Q: What is the target, and where does the binder sit? The starting sequences are these.

Target: MVGKFIFEKSSSTYIKKSRSVRVLGHTTSISLENKYWEILDEISRKENMSRGMIISKIYQEAIDNDVKINNFSSILRTVCVIYLESNQKKSV

Nanobody: QVQLQESGGGLVQAGGSLRLSCAASAASAFIIEMGWYRQAPGKERAAAAAASRTGGTWAADSVKGRFTISRDNAKNTVYLQMNSLKPEDTAVYYCAALRGILFPKEYWGQGTQVTVSS

Here is the predicted structure of the unmutated complex.
Amino acid sequence: MVGKFIFEKSSSTYIKKSRSVRVLGHTTSISLENKYWEILDEISRKENMSRGMIISKIYQEAIDNDVKINNFSSILRTVCVIYLESNQKKSV
Amino acid sequence: QVQLQESGGGLVQAGGSLRLSCAASAASAFIIEMGWYRQAPGKERAAAAAASRTGGTWAADSVKGRFTISRDNAKNTVYLQMNSLKPEDTAVYYCAALRGILFPKEYWGQGTQVTVSS
């Protein structure tokens, strides 16, 4: 009667991908696990801004607050977690 | 670097209505909260209503049921519908925004005058 659906395929969510991104007028390479690229794309859609612009604004926020940027990928992962947490906090 | 532009203030009779609008600059991302504060003559600035990016709203007890806040995230704009206005609502109304994920910062508009006559 009702057919079985094909099992969900893995997207290799934990595998790192490097992408060239323009950050404040400079091209840089950023390496993140695929899941974080997916979250950044979700942020891009919800904020109605390009992924590059989202990343640039996060970089600027860190610089403006005197954060020493030794590992920008770590900062981006942190932002992804904070963003997801804010999406979960709704009125009960 | 967030600029807030307020509109909709003015003079209105008691029992009347006004709708305030506040738009943040179009390129602003991560505006996690927007709201309205008011300062009546001789009083401290006090929060009137606020809306989070995720749909939560809050209103002070003094305006609850009369003021309704709403937010259009696509336009980075917040609206305050003010109904059943009283002379006590006379104040300068300031738009405020909280922006940033890692280091949230407050931004303020210039204020718009609301005057409620008897």
């Amino acid at each position: 009667m009702v057919g079985k659906f094909i099992f969900e395929k893995s997207s290799s969510t934990y595998i790192k991908k490097s992408r060239s991104v323009r950050v404040l007028g400079h091209t840089t390479s950023i390496s993140l696990e695929n899941k974080y690229w997916e979250i950044l794309d979700e942020i891009s859609r919800k904020e109605n801004m390009s992924r590059g612009m989202i990343i640039s604004k996060i970089y600027q926020e860190a610089i403006d607050n005197d954060v020493k940027i030794n590992n920008f990928s770590s900062i981006l992962r942190t932002v992804c977690v904070i963003y997801l947490e804010s999406n979960q906090k709704k009125s009960v | 670097q967030v600029q807030l532009q307020e509109s909709g203030g003015g003079l209105v009779q008691a029992g009347g209505s006004l709708r305030l609008s506040c738009a943040a600059s179009a390129a602003s991302a991560f505006i996690i909260e927007m709201g309205w504060y008011r300062q009546a003559p001789g009083k401290e600035r006090a929060a009137a209503a606020a809306a989070s990016r995720t749909g939560g709203t809050w209103a002070a007890d003094s305006v609850k049921g009369r003021f309704t806040i709403s937010r259009d995230n696509a336009k980075n704009t917040v609206y305050l519908q003010m109904n059943s206005l009283k002379p006590e609502d006379t104040a300068v109304y300031y738009c405020a925004a909280l922006r940033g994920i890692l280091f949230p910062k407050e931004y303020w508009g210039q204020g718009t005058q609301v005057t409620v006559s008897s």

A: The target is a Vibrio protein containing a ribbon-helix-helix domain, and the site is mostly helical. With each chain numbered sequentially, the nanobody's CDR1 and CDR2 start around target E47, while CDR3 meets target E61, N65, V67, V79 and I82. All structures and binding outcomes here are computed predictions, not laboratory measurements.

Q: What does R to K at binder position 53 do?

A: It is predicted to stabilize the complex, so this mutant becomes the running best. The CDR2 lysine keeps the salt bridge with target E47 and rests against that residue, giving up arginine's hydrogen bond to the target K46 backbone. Binder A29 and I101 also gain contacts.

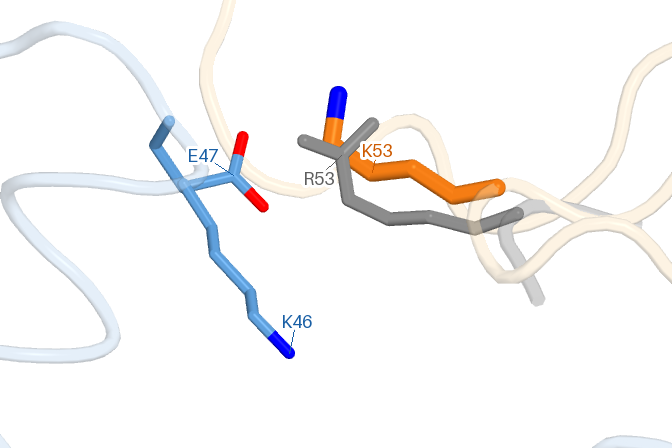
R to K at position 53 near target K46 and E47, with the old side chain gray, the new one orange and target residues blue. Each close-up shows one of several predicted models, with close polar atoms joined by dashes; the text counts only contacts that most of the models share.

Q: And G to H at position 100, with F to V at position 103?

A: The modelled interface improves, and both CDR3 edits carry forward. Glycine only grazes target E61, whereas histidine lies against I82. Valine keeps target N65 but loses V67 and a backbone hydrogen bond to E61. The pose also shifts, bringing binder K53 to target S86. Neither edit can be credited alone.

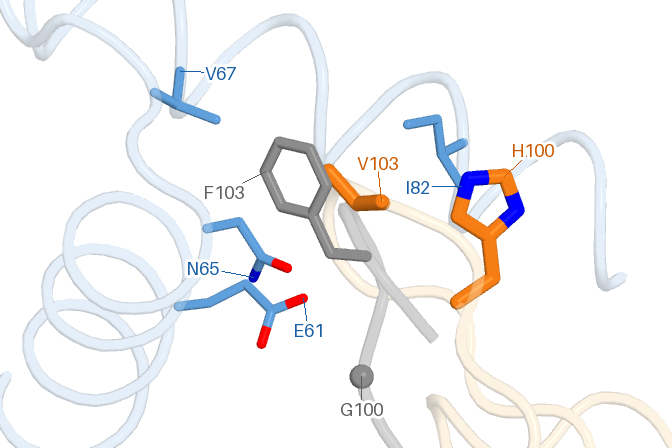
G to H at position 100 and F to V at position 103, with target E61, N65, V67 and I82.

Q: What about L to Q at position 102?

A: This is expected to reduce affinity sharply, so leucine stays. It sits among target A62, V67, I75, T78 and V79, and the mutant cannot be placed reliably. A polar amide probably suits this largely hydrophobic pocket poorly.

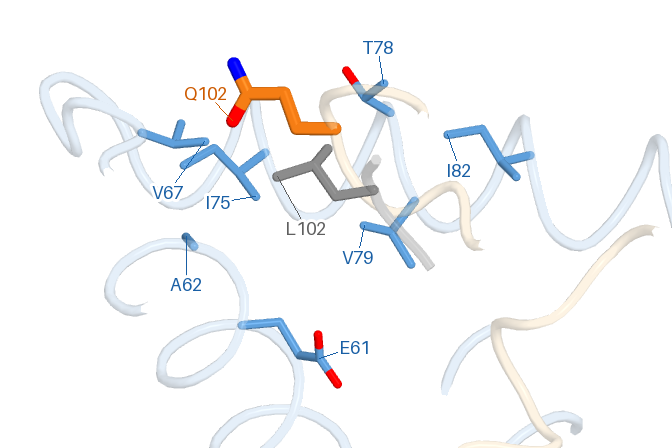
L to Q at position 102, with target A62, V67, I75 and V79.

Q: How does K to R at position 105 fare?

A: The modelled interface deteriorates, and lysine remains. Both versions of this CDR3 residue hydrogen-bond to target N65, so the contacts do not explain the difference.

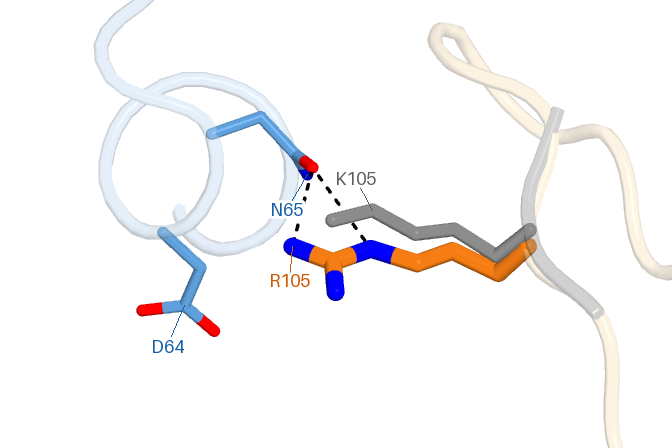
K to R at position 105, beside target D64 and N65.

Q: What of S to K at position 28, with K to L at position 53?

A: The pair is predicted to destabilize the complex greatly and is dropped. In the running best, S28 in CDR1 brushes target E47, and K53 hydrogen-bonds to target S86 and N87. The mutant has no dependable pose. Leucine's side chain cannot form such bonds, but either edit could be responsible.

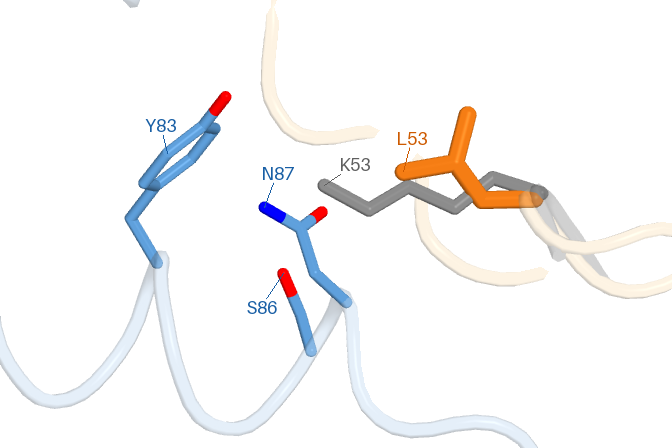
K to L at position 53, overlaid on the earlier pose, with target Y83, S86 and N87.

Q: And A to V at position 29?

A: Affinity is expected to be enhanced, and valine joins the running best. This CDR1 residue keeps its packing and backbone hydrogen bond with target E47 while adding K46 and Y83. The branched side chain plausibly fills space that alanine leaves empty.

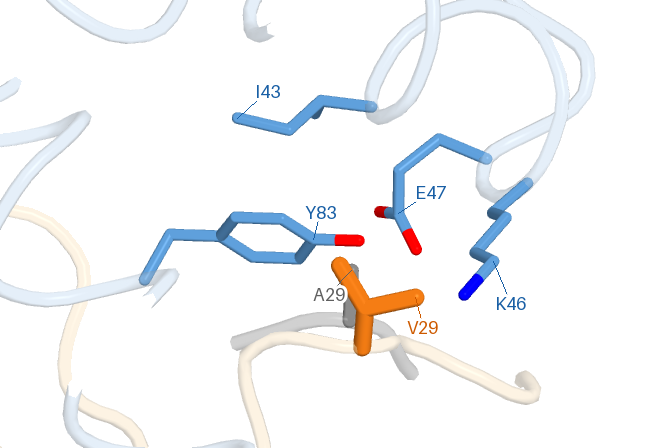
A to V at position 29, among target I43, K46, E47 and Y83.

Q: What happens with G to D at position 56?

A: The edit is predicted to stabilize the complex and is kept. Glycine has no lasting contact, but this CDR2 aspartate lies against target K89 and K90 and hydrogen-bonds to the K90 backbone. Its negative charge likely suits the lysines. Binder T54 also gains contact with target K89.

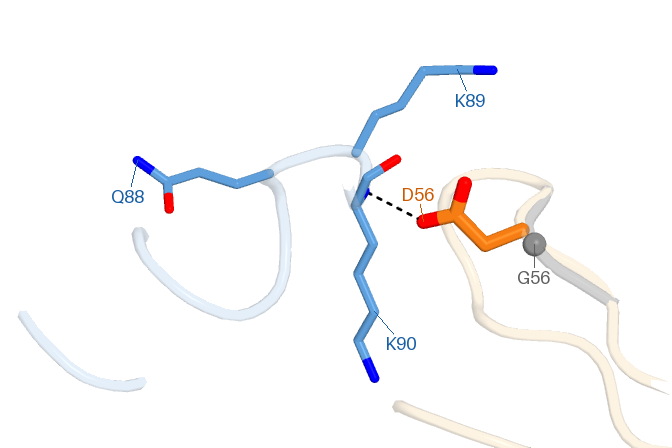
G to D at position 56, near target Q88, K89 and K90.

Q: How about H to Q at position 100, with I to L at position 101?

A: Together they are expected to reduce affinity, so neither is retained. Glutamine still touches target I82, while leucine keeps target K57 and E61 but exchanges V79 for I58. Binder L102 gains a backbone hydrogen bond to target E61. Losing V79 may matter, though the edits are not separated.

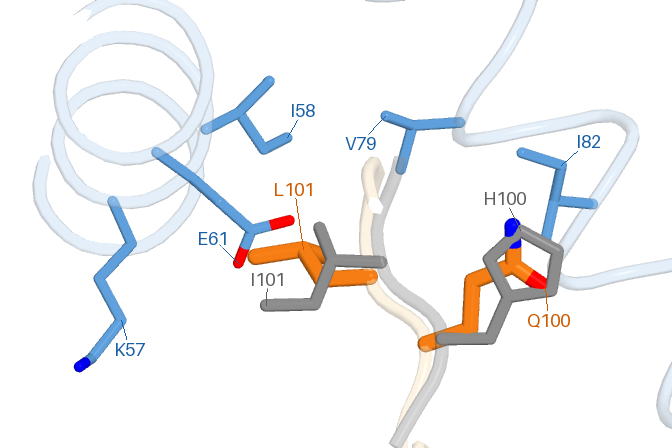
H to Q at position 100 and I to L at position 101, with target K57, I58, E61, V79 and I82.

Q: And T to V at position 54, with E to T at position 106?

A: The modelled interface improves, making this mutant the running best. In CDR2, valine keeps target N87 and K89, loses Q88 and adds a backbone hydrogen bond to K89. Position 106 in CDR3 has no persistent contact either way. That suggests valine matters more, without establishing it.

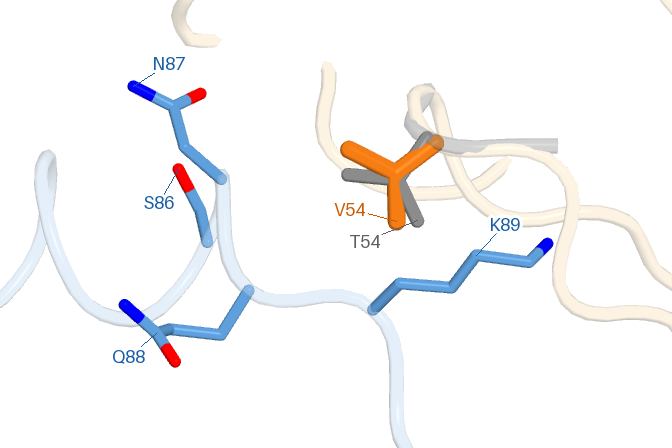
T to V at position 54, alongside target S86, N87, Q88 and K89.

Q: What comes of K to R at position 53, with V to T at position 54?

A: These reversions are predicted to destabilize the complex and are discarded. Arginine hydrogen-bonds to target N87 but loses S86, and threonine regains target Q88 but loses the backbone bond to K89. Binder D56 parts from target K90, although binder V29 gains a backbone bond to N87. CDR2's hold appears to loosen overall.

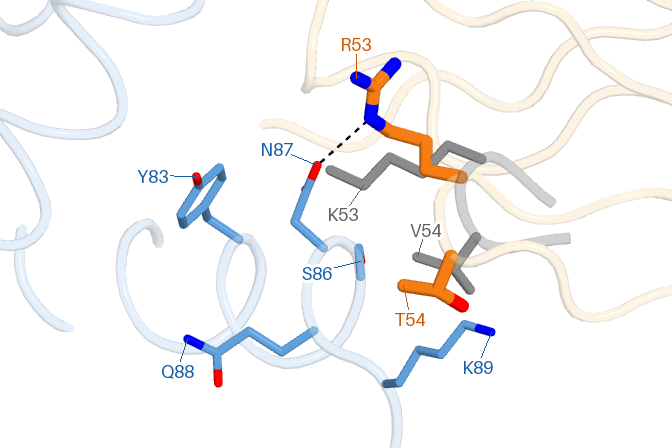
K to R at position 53 and V to T at position 54, with target S86, N87, Q88 and K89.

Q: What about S to N at position 28?

A: Expected affinity is reduced, so serine stays. By now it hydrogen-bonds to target E47, whereas asparagine does so through its backbone, and binder F30 loses contact with E47. The smaller side chain may fit more easily.

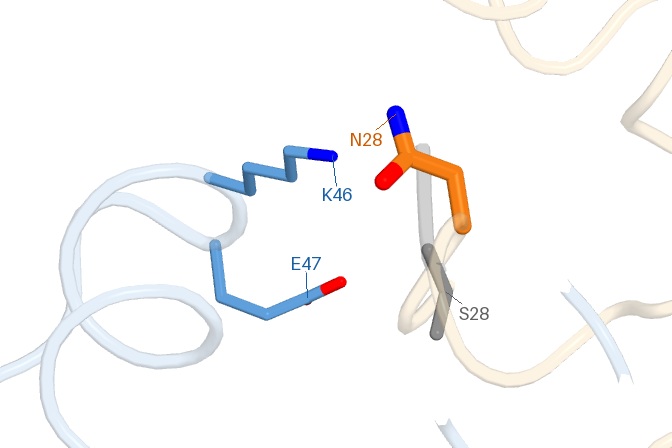
S to N at position 28, beside target K46 and E47.

Q: And F to V at position 30, with I to Y at position 32?

A: The modelled interface deteriorates severely, leaving the running best unchanged. In CDR1, F30 rests on target I43 and E47, and I32 on target S86, but the mutant's placement is uncertain. Removing one ring could leave a gap, and adding another could cause crowding.

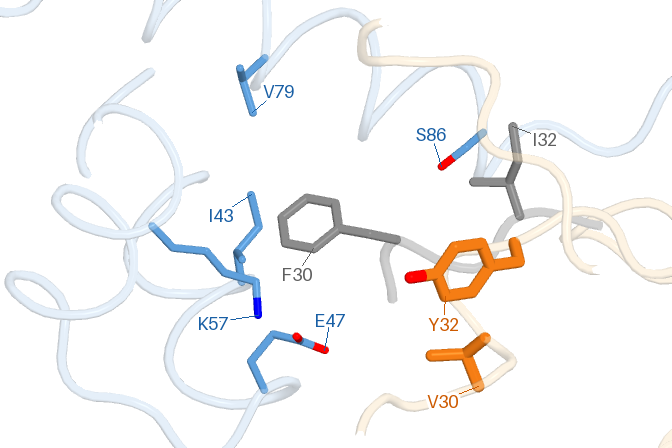
F to V at position 30 and I to Y at position 32, overlaid on the earlier pose, with target I43, E47 and S86.

Q: How does L to F at position 102 do?

A: It is expected to reduce affinity and is not kept. Phenylalanine retains target V67, I75 and V79, trades A62 for T78, and adds a backbone hydrogen bond to E61. The setback is milder than with glutamine, suggesting that hydrophobicity helps but shape matters too.

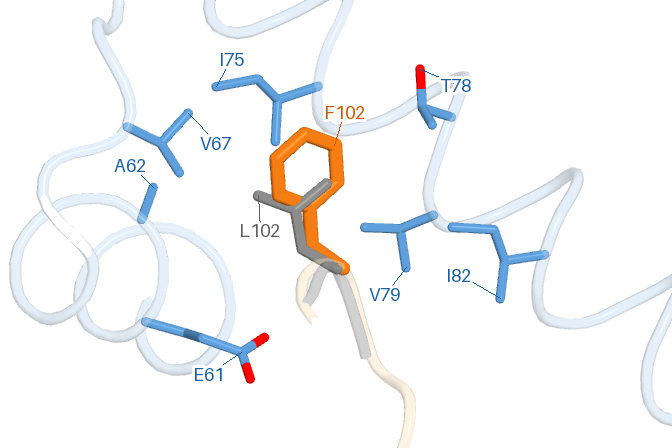
L to F at position 102, among target A62, V67, I75, T78 and V79.

Q: What does V to M at position 29 do?

A: Methionine is predicted to destabilize the complex, so valine remains. Contacts with target E47 and Y83 persist, but I43 replaces K46. A long, flexible side chain may fit less snugly.

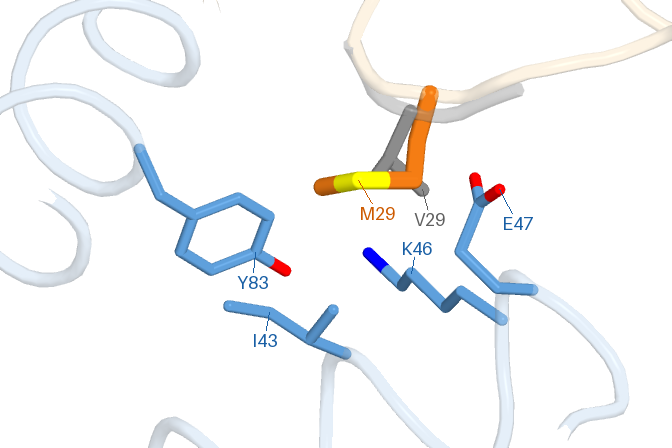
V to M at position 29, with target I43, K46, E47 and Y83.

Q: And V to F at position 29, with V to R at position 103?

A: A large reduction in affinity is expected, and both edits are dropped. Phenylalanine keeps target K46 and the backbone bond to E47 but loses packing against E47 and Y83. Arginine, like valine, touches target N65. The ring may be too bulky, though arginine could contribute.

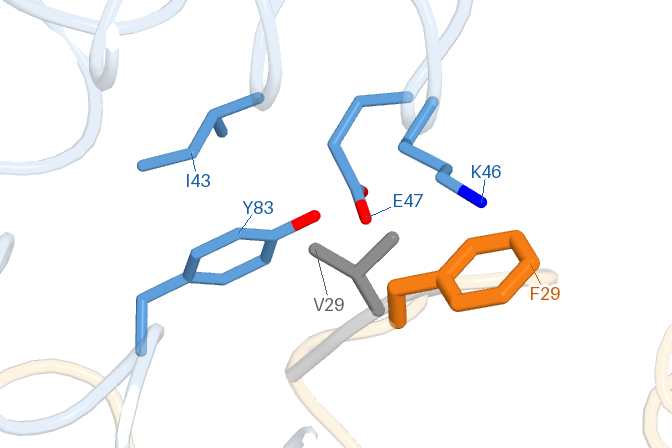
V to F at position 29, near target I43, K46, E47 and Y83.

Q: What about K to S at position 53?

A: The modelled interface deteriorates, and lysine stays. Lysine lies against target S86 and N87 and hydrogen-bonds to both, while serine hardly reaches them, presumably because it is too short.

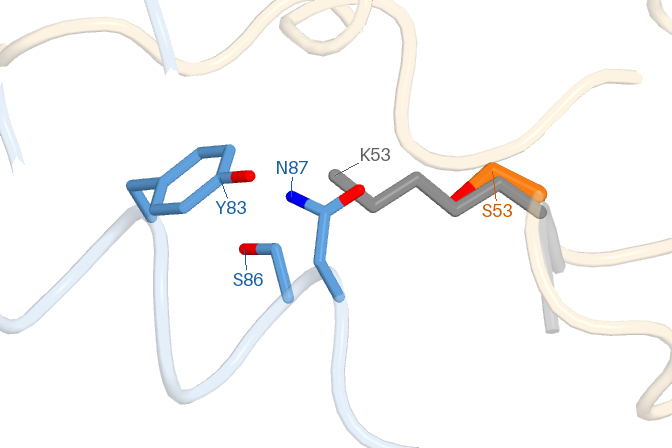
K to S at position 53, with target Y83, S86 and N87.

Q: Which design is best overall?

A: It carries K53, H100, V103, V29, D56, V54 and T106, which together are expected to enhance affinity greatly over the start. Its interface is confidently predicted.

Sequence: QVQLQESGGGLVQAGGSLRLSCAASAASVFIIEMGWYRQAPGKERAAAAAASKVGDTWAADSVKGRFTISRDNAKNTVYLQMNSLKPEDTAVYYCAALRHILVPKTYWGQGTQVTVSS

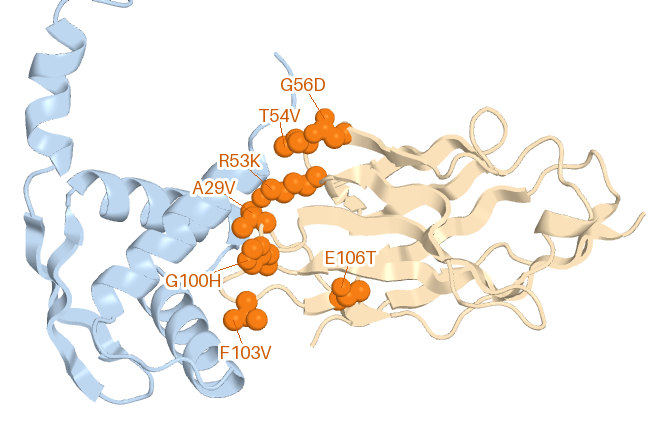
The whole final complex, with the target pale blue, the binder pale orange and side chains that differ from the start as orange spheres.

Q: What does this target want from a binder?

A: In CDR3, the predictions favor leucine at 102 in the hydrophobic pocket of target A62, V67, I75 and V79. Around it, binder I101 meets target V79, H100 meets I82, V103 meets N65, and R99 forms a salt bridge with E61.

In CDR1, they favor small, polar S28, compact V29 and aromatic F30 around target E47. In CDR2, they favor lysine at 53 reaching target S86 and N87, with V54 and acidic D56 along the target loop bearing K89 and K90.

They disfavor glutamine or phenylalanine at binder position 102, serine or arginine at 53, methionine at 29, asparagine at 28 and arginine at 105. Shrinking F30 or placing a ring at 29 or 32 also looks risky, though that evidence comes only from paired edits.